The target is a bacterial protein containing a peptidase S9 (prolyl oligopeptidase) catalytic domain: MGNAGENPDVFKWRLIPKKYNETFTLQGLHDFDGDILIIESEKDTIVPHPILQNYIDAVKDKNKLTHIIMKDAPHSIKPGPFKEEVTKILVDWFKTKLNN

The starting design is an 85-residue minibinder: MKKKFKEKFKFKDGKGKVDEEKLDVLLEVLDELAEEGILTDDAIMEINSKGILKISKEMIDLEVIIPDDDDDDDGPFIARFRISN

At the start, the binder's first helix lay along the target helix running from Lys83 to Leu98. The binder's last strand and the loop before it paired with the target strand from Asp35 to Ile39, and an aspartate-rich stretch of that loop, binder positions 68 to 74, ran near the target's Arg14 and Val47. Every structure and outcome here comes from a prediction model's reading of the interface, and none was measured in a lab.

In trial 1, Val25→Leu + Asp71→Phe + Arg80→Gln lowered predicted affinity relative to the starting design. On the binder helix, Leu25 reached the target's Leu90 but gave up its Lys83. In the loop, Phe71 found no lasting partner. On the last strand, Gln80 rested against the target's Leu29 and Phe32 without the arginine's hydrogen bond to the target's Gly28 backbone. Any of the three could have been responsible.

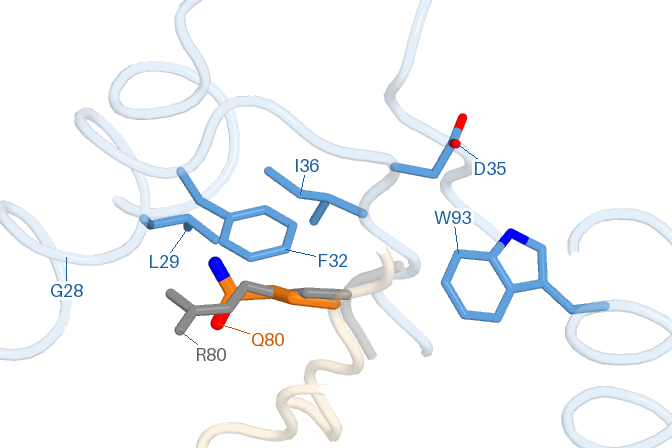
Arg80→Gln near the target's Gly28, Leu29 and Phe32, with the old side chain gray, the new one orange and target residues blue. In every panel, a dashed line is a polar contact in that particular model; the discussion ignores those that don't recur across predictions.

Trial 2, Asp24→Lys + Val25→Ala + Phe81→Leu, also scored below the start. Reversing the charge at binder position 24 removed a salt bridge to the target's Lys83, and Ala25 only grazed the helix that valine had leaned on. Leu81 kept its strand pairing while trading the target's Leu98 for Phe94. Thinner helix contact is a plausible cause, though no change was isolated.

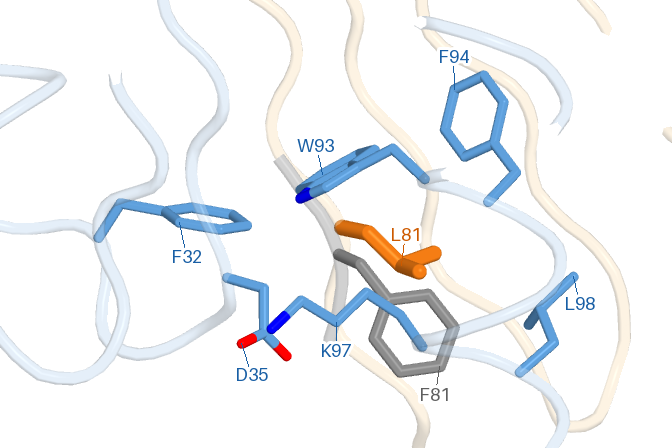
Phe81→Leu beside the target's Trp93, Phe94, Lys97 and Leu98.

Ile60→Glu, in trial 3, left predicted affinity about level and was not kept. The isoleucine, on the binder's third strand, had sat against the target's Leu98, which the glutamate hardly reached. That hydrophobic contact apparently contributed little.

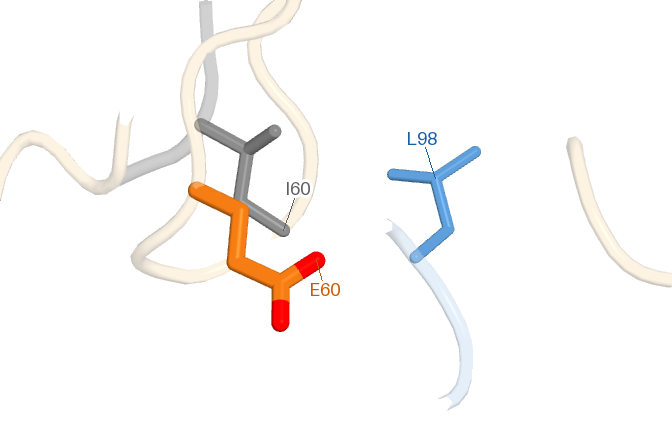
Ile60→Glu next to the target's Leu98.

Trial 4 made the change Asp72→Gly, which was predicted to be harmless but brought no gain. Neither residue held a stable contact with the target from this loop position, and the start remained the running best.

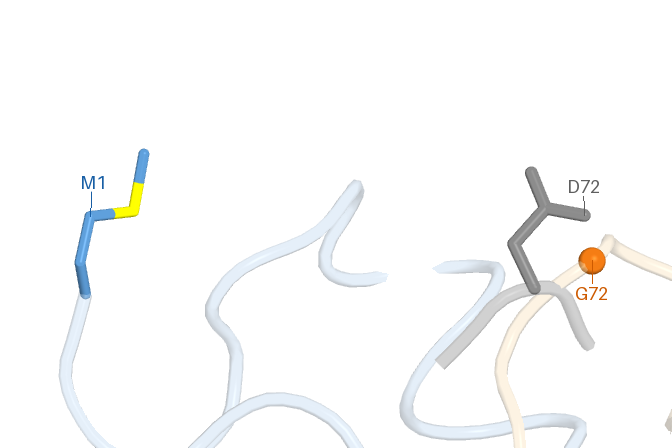
Asp72→Gly with the target's Met1.

With Leu33→Ile + Ile60→Val + Pro76→Glu in trial 5, the modelled interaction got weaker. The binder shifted on the target, and Ile33 and Val60 only brushed the target helix. The binder's Pro76 had nestled against the target's Ile38, Leu52 and Tyr55, whereas Glu76 lay by the target's Glu40 and Ser41, close to the like charge of Asp44. Exchanging a nonpolar fit for an acidic neighbourhood may have hurt, but the other changes cloud the picture.

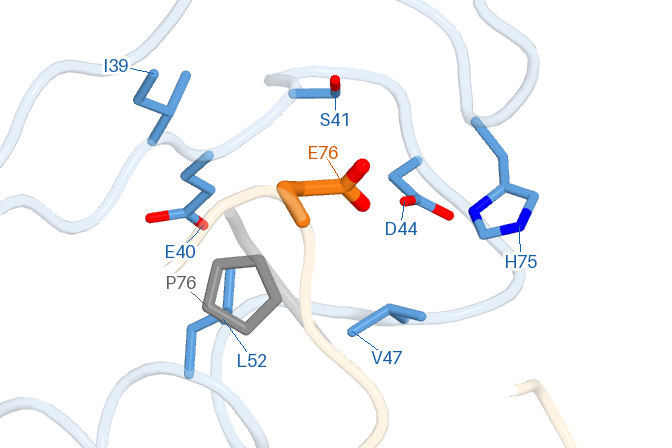
Pro76→Glu among the target's Glu40, Ser41, Asp44 and Leu52.

Predicted affinity fell in trial 6, which combined Lys2→Asp + Pro76→Tyr + Phe77→Trp. The first change removed a positive charge from near the target's Lys83 without forming a salt bridge. In the binder loop, Trp77 kept the phenylalanine's partners, while Tyr76 lost the target's Ile38 and spread onto its Glu40 and Val47. The contacts offer no clear culprit.

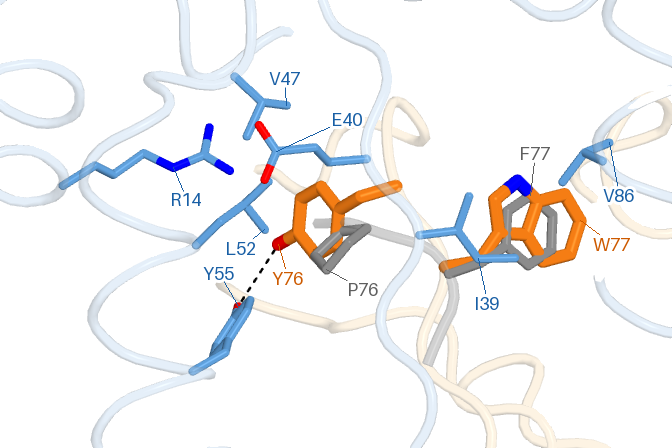
Pro76→Tyr + Phe77→Trp near the target's Ile39, Val47, Leu52, Tyr55 and Val86.

Trial 7 introduced Asp69→Glu + Asp74→Tyr, and predicted affinity rose sharply. Both aspartates had been nearly idle in the binder loop. Glu69, longer by one carbon, now hydrogen-bonded to the target's His75. Tyr74 settled against the target's Arg14, Val47 and His75, and its backbone bonded to the target's Tyr55. Between them, binder residues 72 and 73 gained hydrogen bonds to the target's Arg14 and Thr23, respectively. The pair seems to have anchored a loose loop, and this design became the running best.

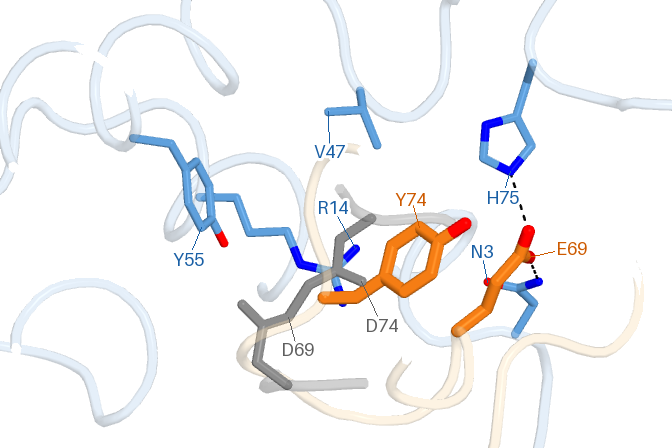
Asp69→Glu + Asp74→Tyr with the target's Asn3, Arg14, Val47, Tyr55 and His75.

In trial 8, Leu26→Ile scored above that design and was carried forward. The leucine on the binder helix had only skimmed the target's Phe94, while the isoleucine packed against the ring. Farther away, the binder's Tyr74 gained a hydrogen bond to the target's His75 and its Asp70 met the target's Asn3. The benefit could have come from the local fit or from the loop settling differently.

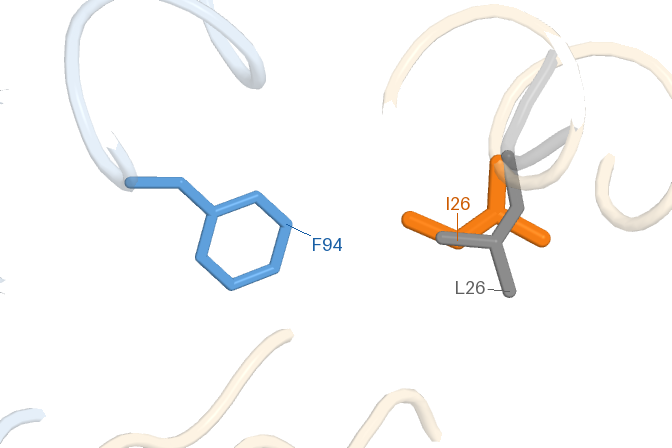
Leu26→Ile beside the target's Phe94.

Glu63→Leu + Phe77→Tyr, in trial 9, made the modelled interaction much weaker. The binder moved to a different placement, in which Leu63 of its third strand paired with the target's Asp35 and Leu37, the partners of its last strand until then. Tyr77 lost both the backbone bond to the target's Ile39 and the packing on its Ile77, Val86 and Leu90. A hydroxyl may suit that nonpolar spot poorly, or the leucine may have favored the rival pairing.

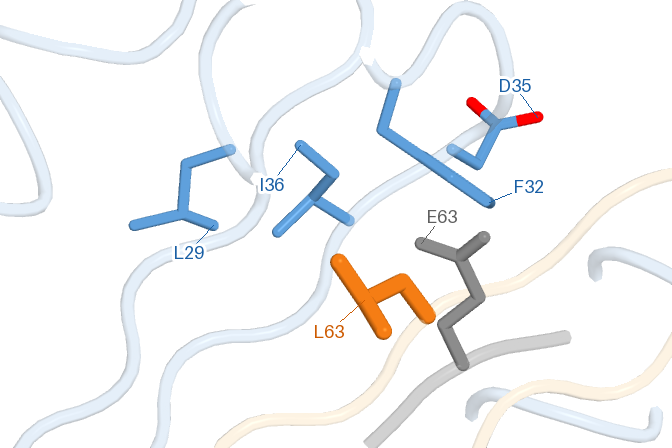
Glu63→Leu near the target's Phe32, Asp35 and Ile36, with the old binder laid onto the new pose.

Trial 10 tested Asp73→Glu, and predicted affinity was lower than for the running best. The loop aspartate had hydrogen-bonded to the target's Thr23 and to both the side chain and backbone of its Thr25. Glutamate kept Thr23 but left Thr25 for the target's Trp13 and Tyr55, and the binder's Glu69 lost its bond to the target's His75. With the charge unchanged, the shorter reach of aspartate is the likely advantage.

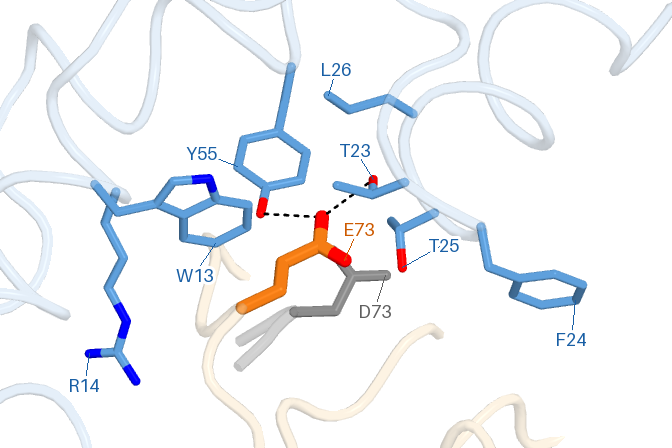
Asp73→Glu among the target's Trp13, Thr23, Thr25 and Tyr55.

For trial 11 the changes were Asp71→Trp + Asp72→Phe + Ala79→Gln, and predicted affinity dropped steeply. The binder was displaced, and both loop positions lost their backbone bonds to the target's Arg14, although Phe72 found the target's Ala4 and Val10. On the last strand, Ala79 had paired with the target's Leu37 and tucked against its Trp93 and Phe94, while Gln79 held nothing. That space probably has little room for a long polar side chain, though the loop changes may share the blame.

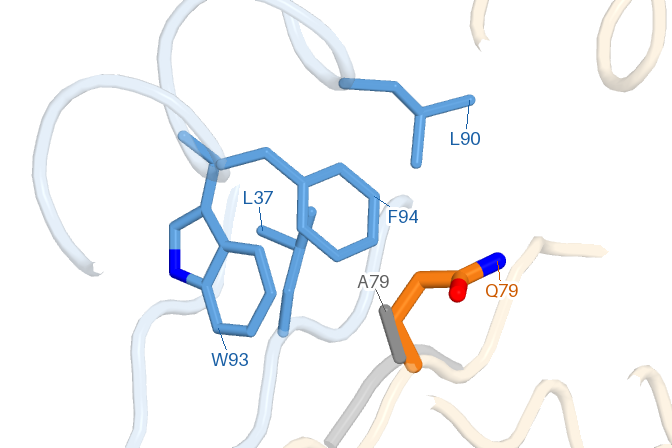
Ala79→Gln with the target's Leu37, Leu90, Trp93 and Phe94.

Trial 12, Asp71→Tyr + Ile78→Leu, scored far below the running best. The binder's Tyr71 lost the backbone bond to the target's Arg14 and merely brushed its Ala4. On the last strand, Leu78 kept the target's Leu29 but swapped its Tyr55 for Ile38. The bond from the binder's Glu69 to the target's His75 also disappeared, suggesting that one or both changes unsettled the loop.

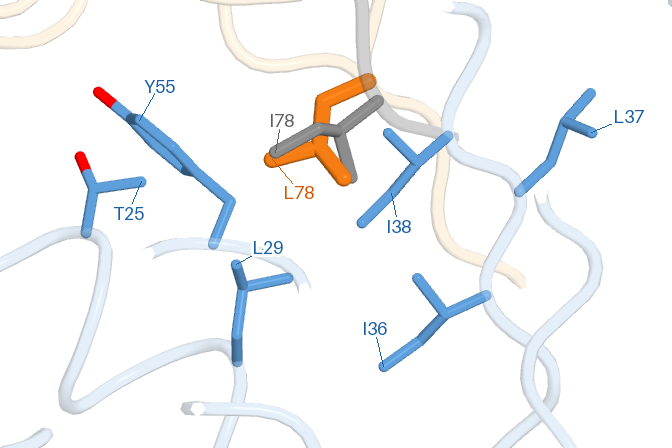
Ile78→Leu among the target's Leu29, Ile38 and Tyr55.

Pro76→Ile, alone in trial 13, was predicted to be very harmful. Isoleucine still touched the target's Leu52 and Tyr55 but lost its Ile38, and several contacts of the binder helix slipped. Glutamate and tyrosine had lost that same Ile38 contact. Since even a hydrophobic replacement cost so much, proline's compact ring and restricted backbone probably matter where the loop enters the strand.

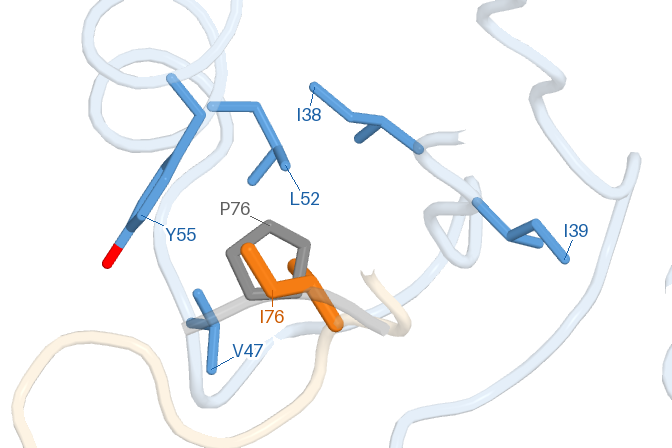
Pro76→Ile beside the target's Ile38, Leu52 and Tyr55.

Trial 14 applied Tyr74→Asp, restoring the original residue, and the modelled interaction became far weaker. Aspartate still touched the target's His75 and made a backbone bond to its Arg14, but the packing on the target's Arg14 and Val47 and the bond to its Tyr55 were gone. The binder's Glu69 also lost its hydrogen bond to the target's His75. This isolated the tyrosine as important and suggests that its ring helps hold the surrounding loop in place.

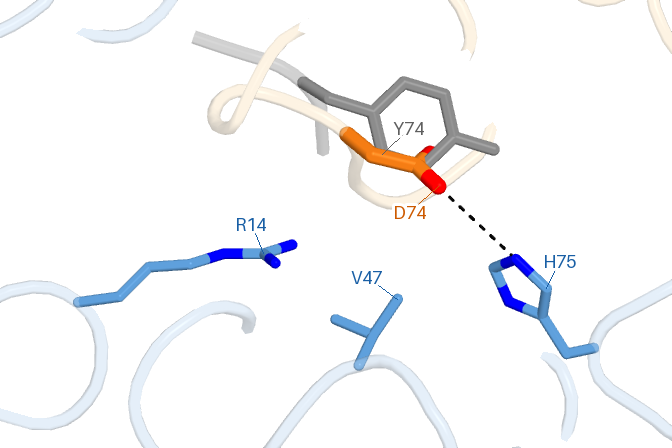
Tyr74→Asp with the target's Arg14, Val47 and His75.

Val25→Ile made no real difference to predicted affinity in trial 15 and was set aside. The larger side chain on the binder helix kept the target's Lys83 and Val86 and exchanged its Thr87 for Ile77, apparently an even trade.

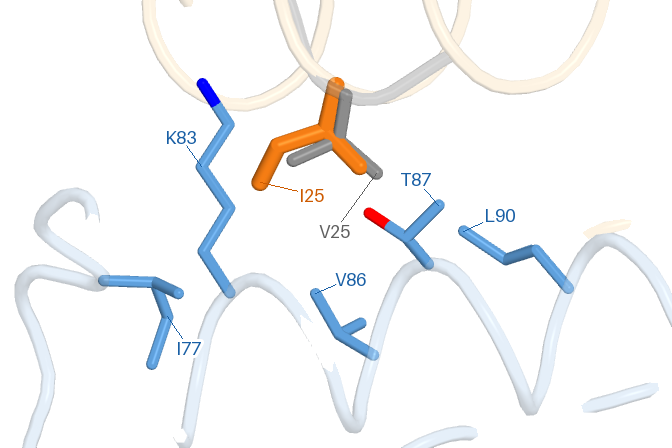
Val25→Ile near the target's Ile77, Lys83, Val86 and Thr87.

In trial 16, Asp24→Asn + Ile78→Val scored about level with the running best, which stayed in place. The binder's Asn24 gave up the salt bridge to the target's Lys83, and its Val78 kept the target's Tyr55 while losing Leu29. Neither lost contact looks essential, unless the two changes offset each other.

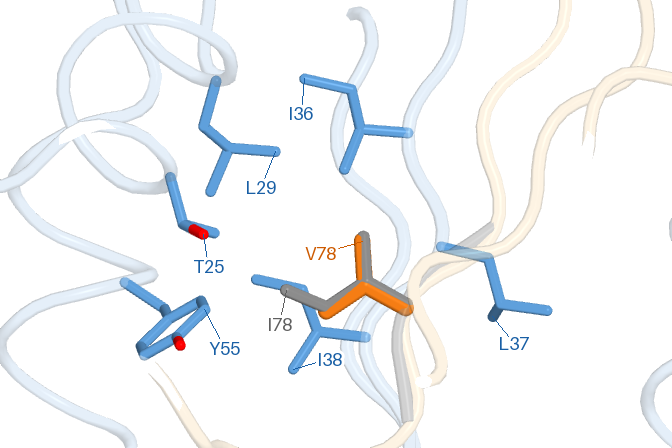
Ile78→Val near the target's Leu29 and Tyr55.

Trial 17 brought Ile38→Leu + Asp72→Pro + Phe77→Leu, and predicted affinity was higher, so all three were kept. The binder's Leu38, just past its helix, stayed on the target's Lys95, while the binder's Leu33 took over contact with the target's Leu98. Pro72 preserved the backbone bond to the target's Arg14 and may have stiffened the loop. Leu77 stayed paired with the target's Ile39 and packed on it, leaving the target's Ile77, Val86 and Leu90. No single change can be credited, and the gain came even though the binder's Ile26 lost the target's Phe94.

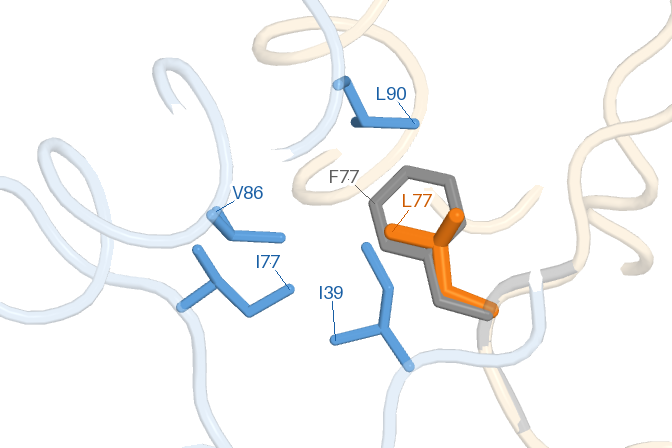
Phe77→Leu with the target's Ile39, Ile77, Val86 and Leu90.

That design was the best overall, carrying Leu26→Ile + Ile38→Leu + Asp69→Glu + Asp72→Pro + Asp74→Tyr + Phe77→Leu. It scored far above the start, with a confidently predicted interface.

Final sequence: MKKKFKEKFKFKDGKGKVDEEKLDVILEVLDELAEEGLLTDDAIMEINSKGILKISKEMIDLEVIIPDEDDPDYGPLIARFRISN

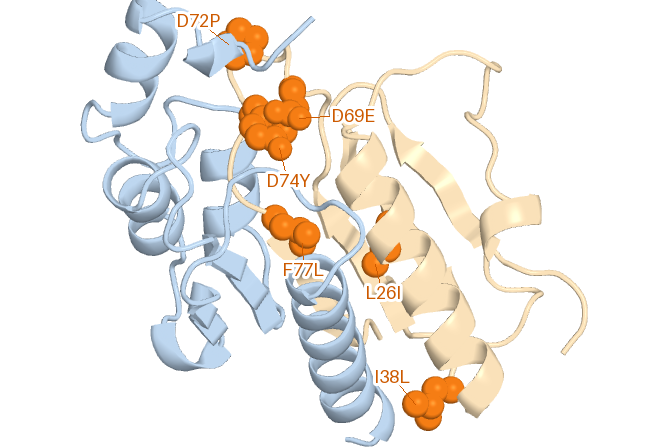
The final complex, with the target pale blue, the binder pale orange and the side chains that differ from the start as orange spheres.

For this target, the predictions favor a binder that holds the loop site as well as the helix and strand. The clearest preferences on the binder are tyrosine at 74 against the target's Val47 and His75, a short acid at 73 for the target's Thr25, and proline at 76 on the target's Ile38, Leu52 and Tyr55. Glutamate at 69 reaches the target's His75, though it was never tested alone.

Along the target strand, the favored designs kept backbone pairing through binder positions 77, 79 and 81, with leucine or phenylalanine at 77, alanine at 79 and phenylalanine at 81. Against the target helix they used aliphatic side chains at binder positions 25, 29 and 33, with isoleucine preferred to leucine at 26, and acids facing the target's Lys83 and Lys95. Binder positions 60 and 72 tolerated some variation, as did 24 and 25 when the changes were conservative.

The predictions argue against replacing the binder's Tyr74 or Pro76 and against lengthening its Asp73. Aromatics at 71, larger aromatics at 77 and glutamine at 79 are also suspect, but they appeared only alongside other changes, so that evidence is weaker.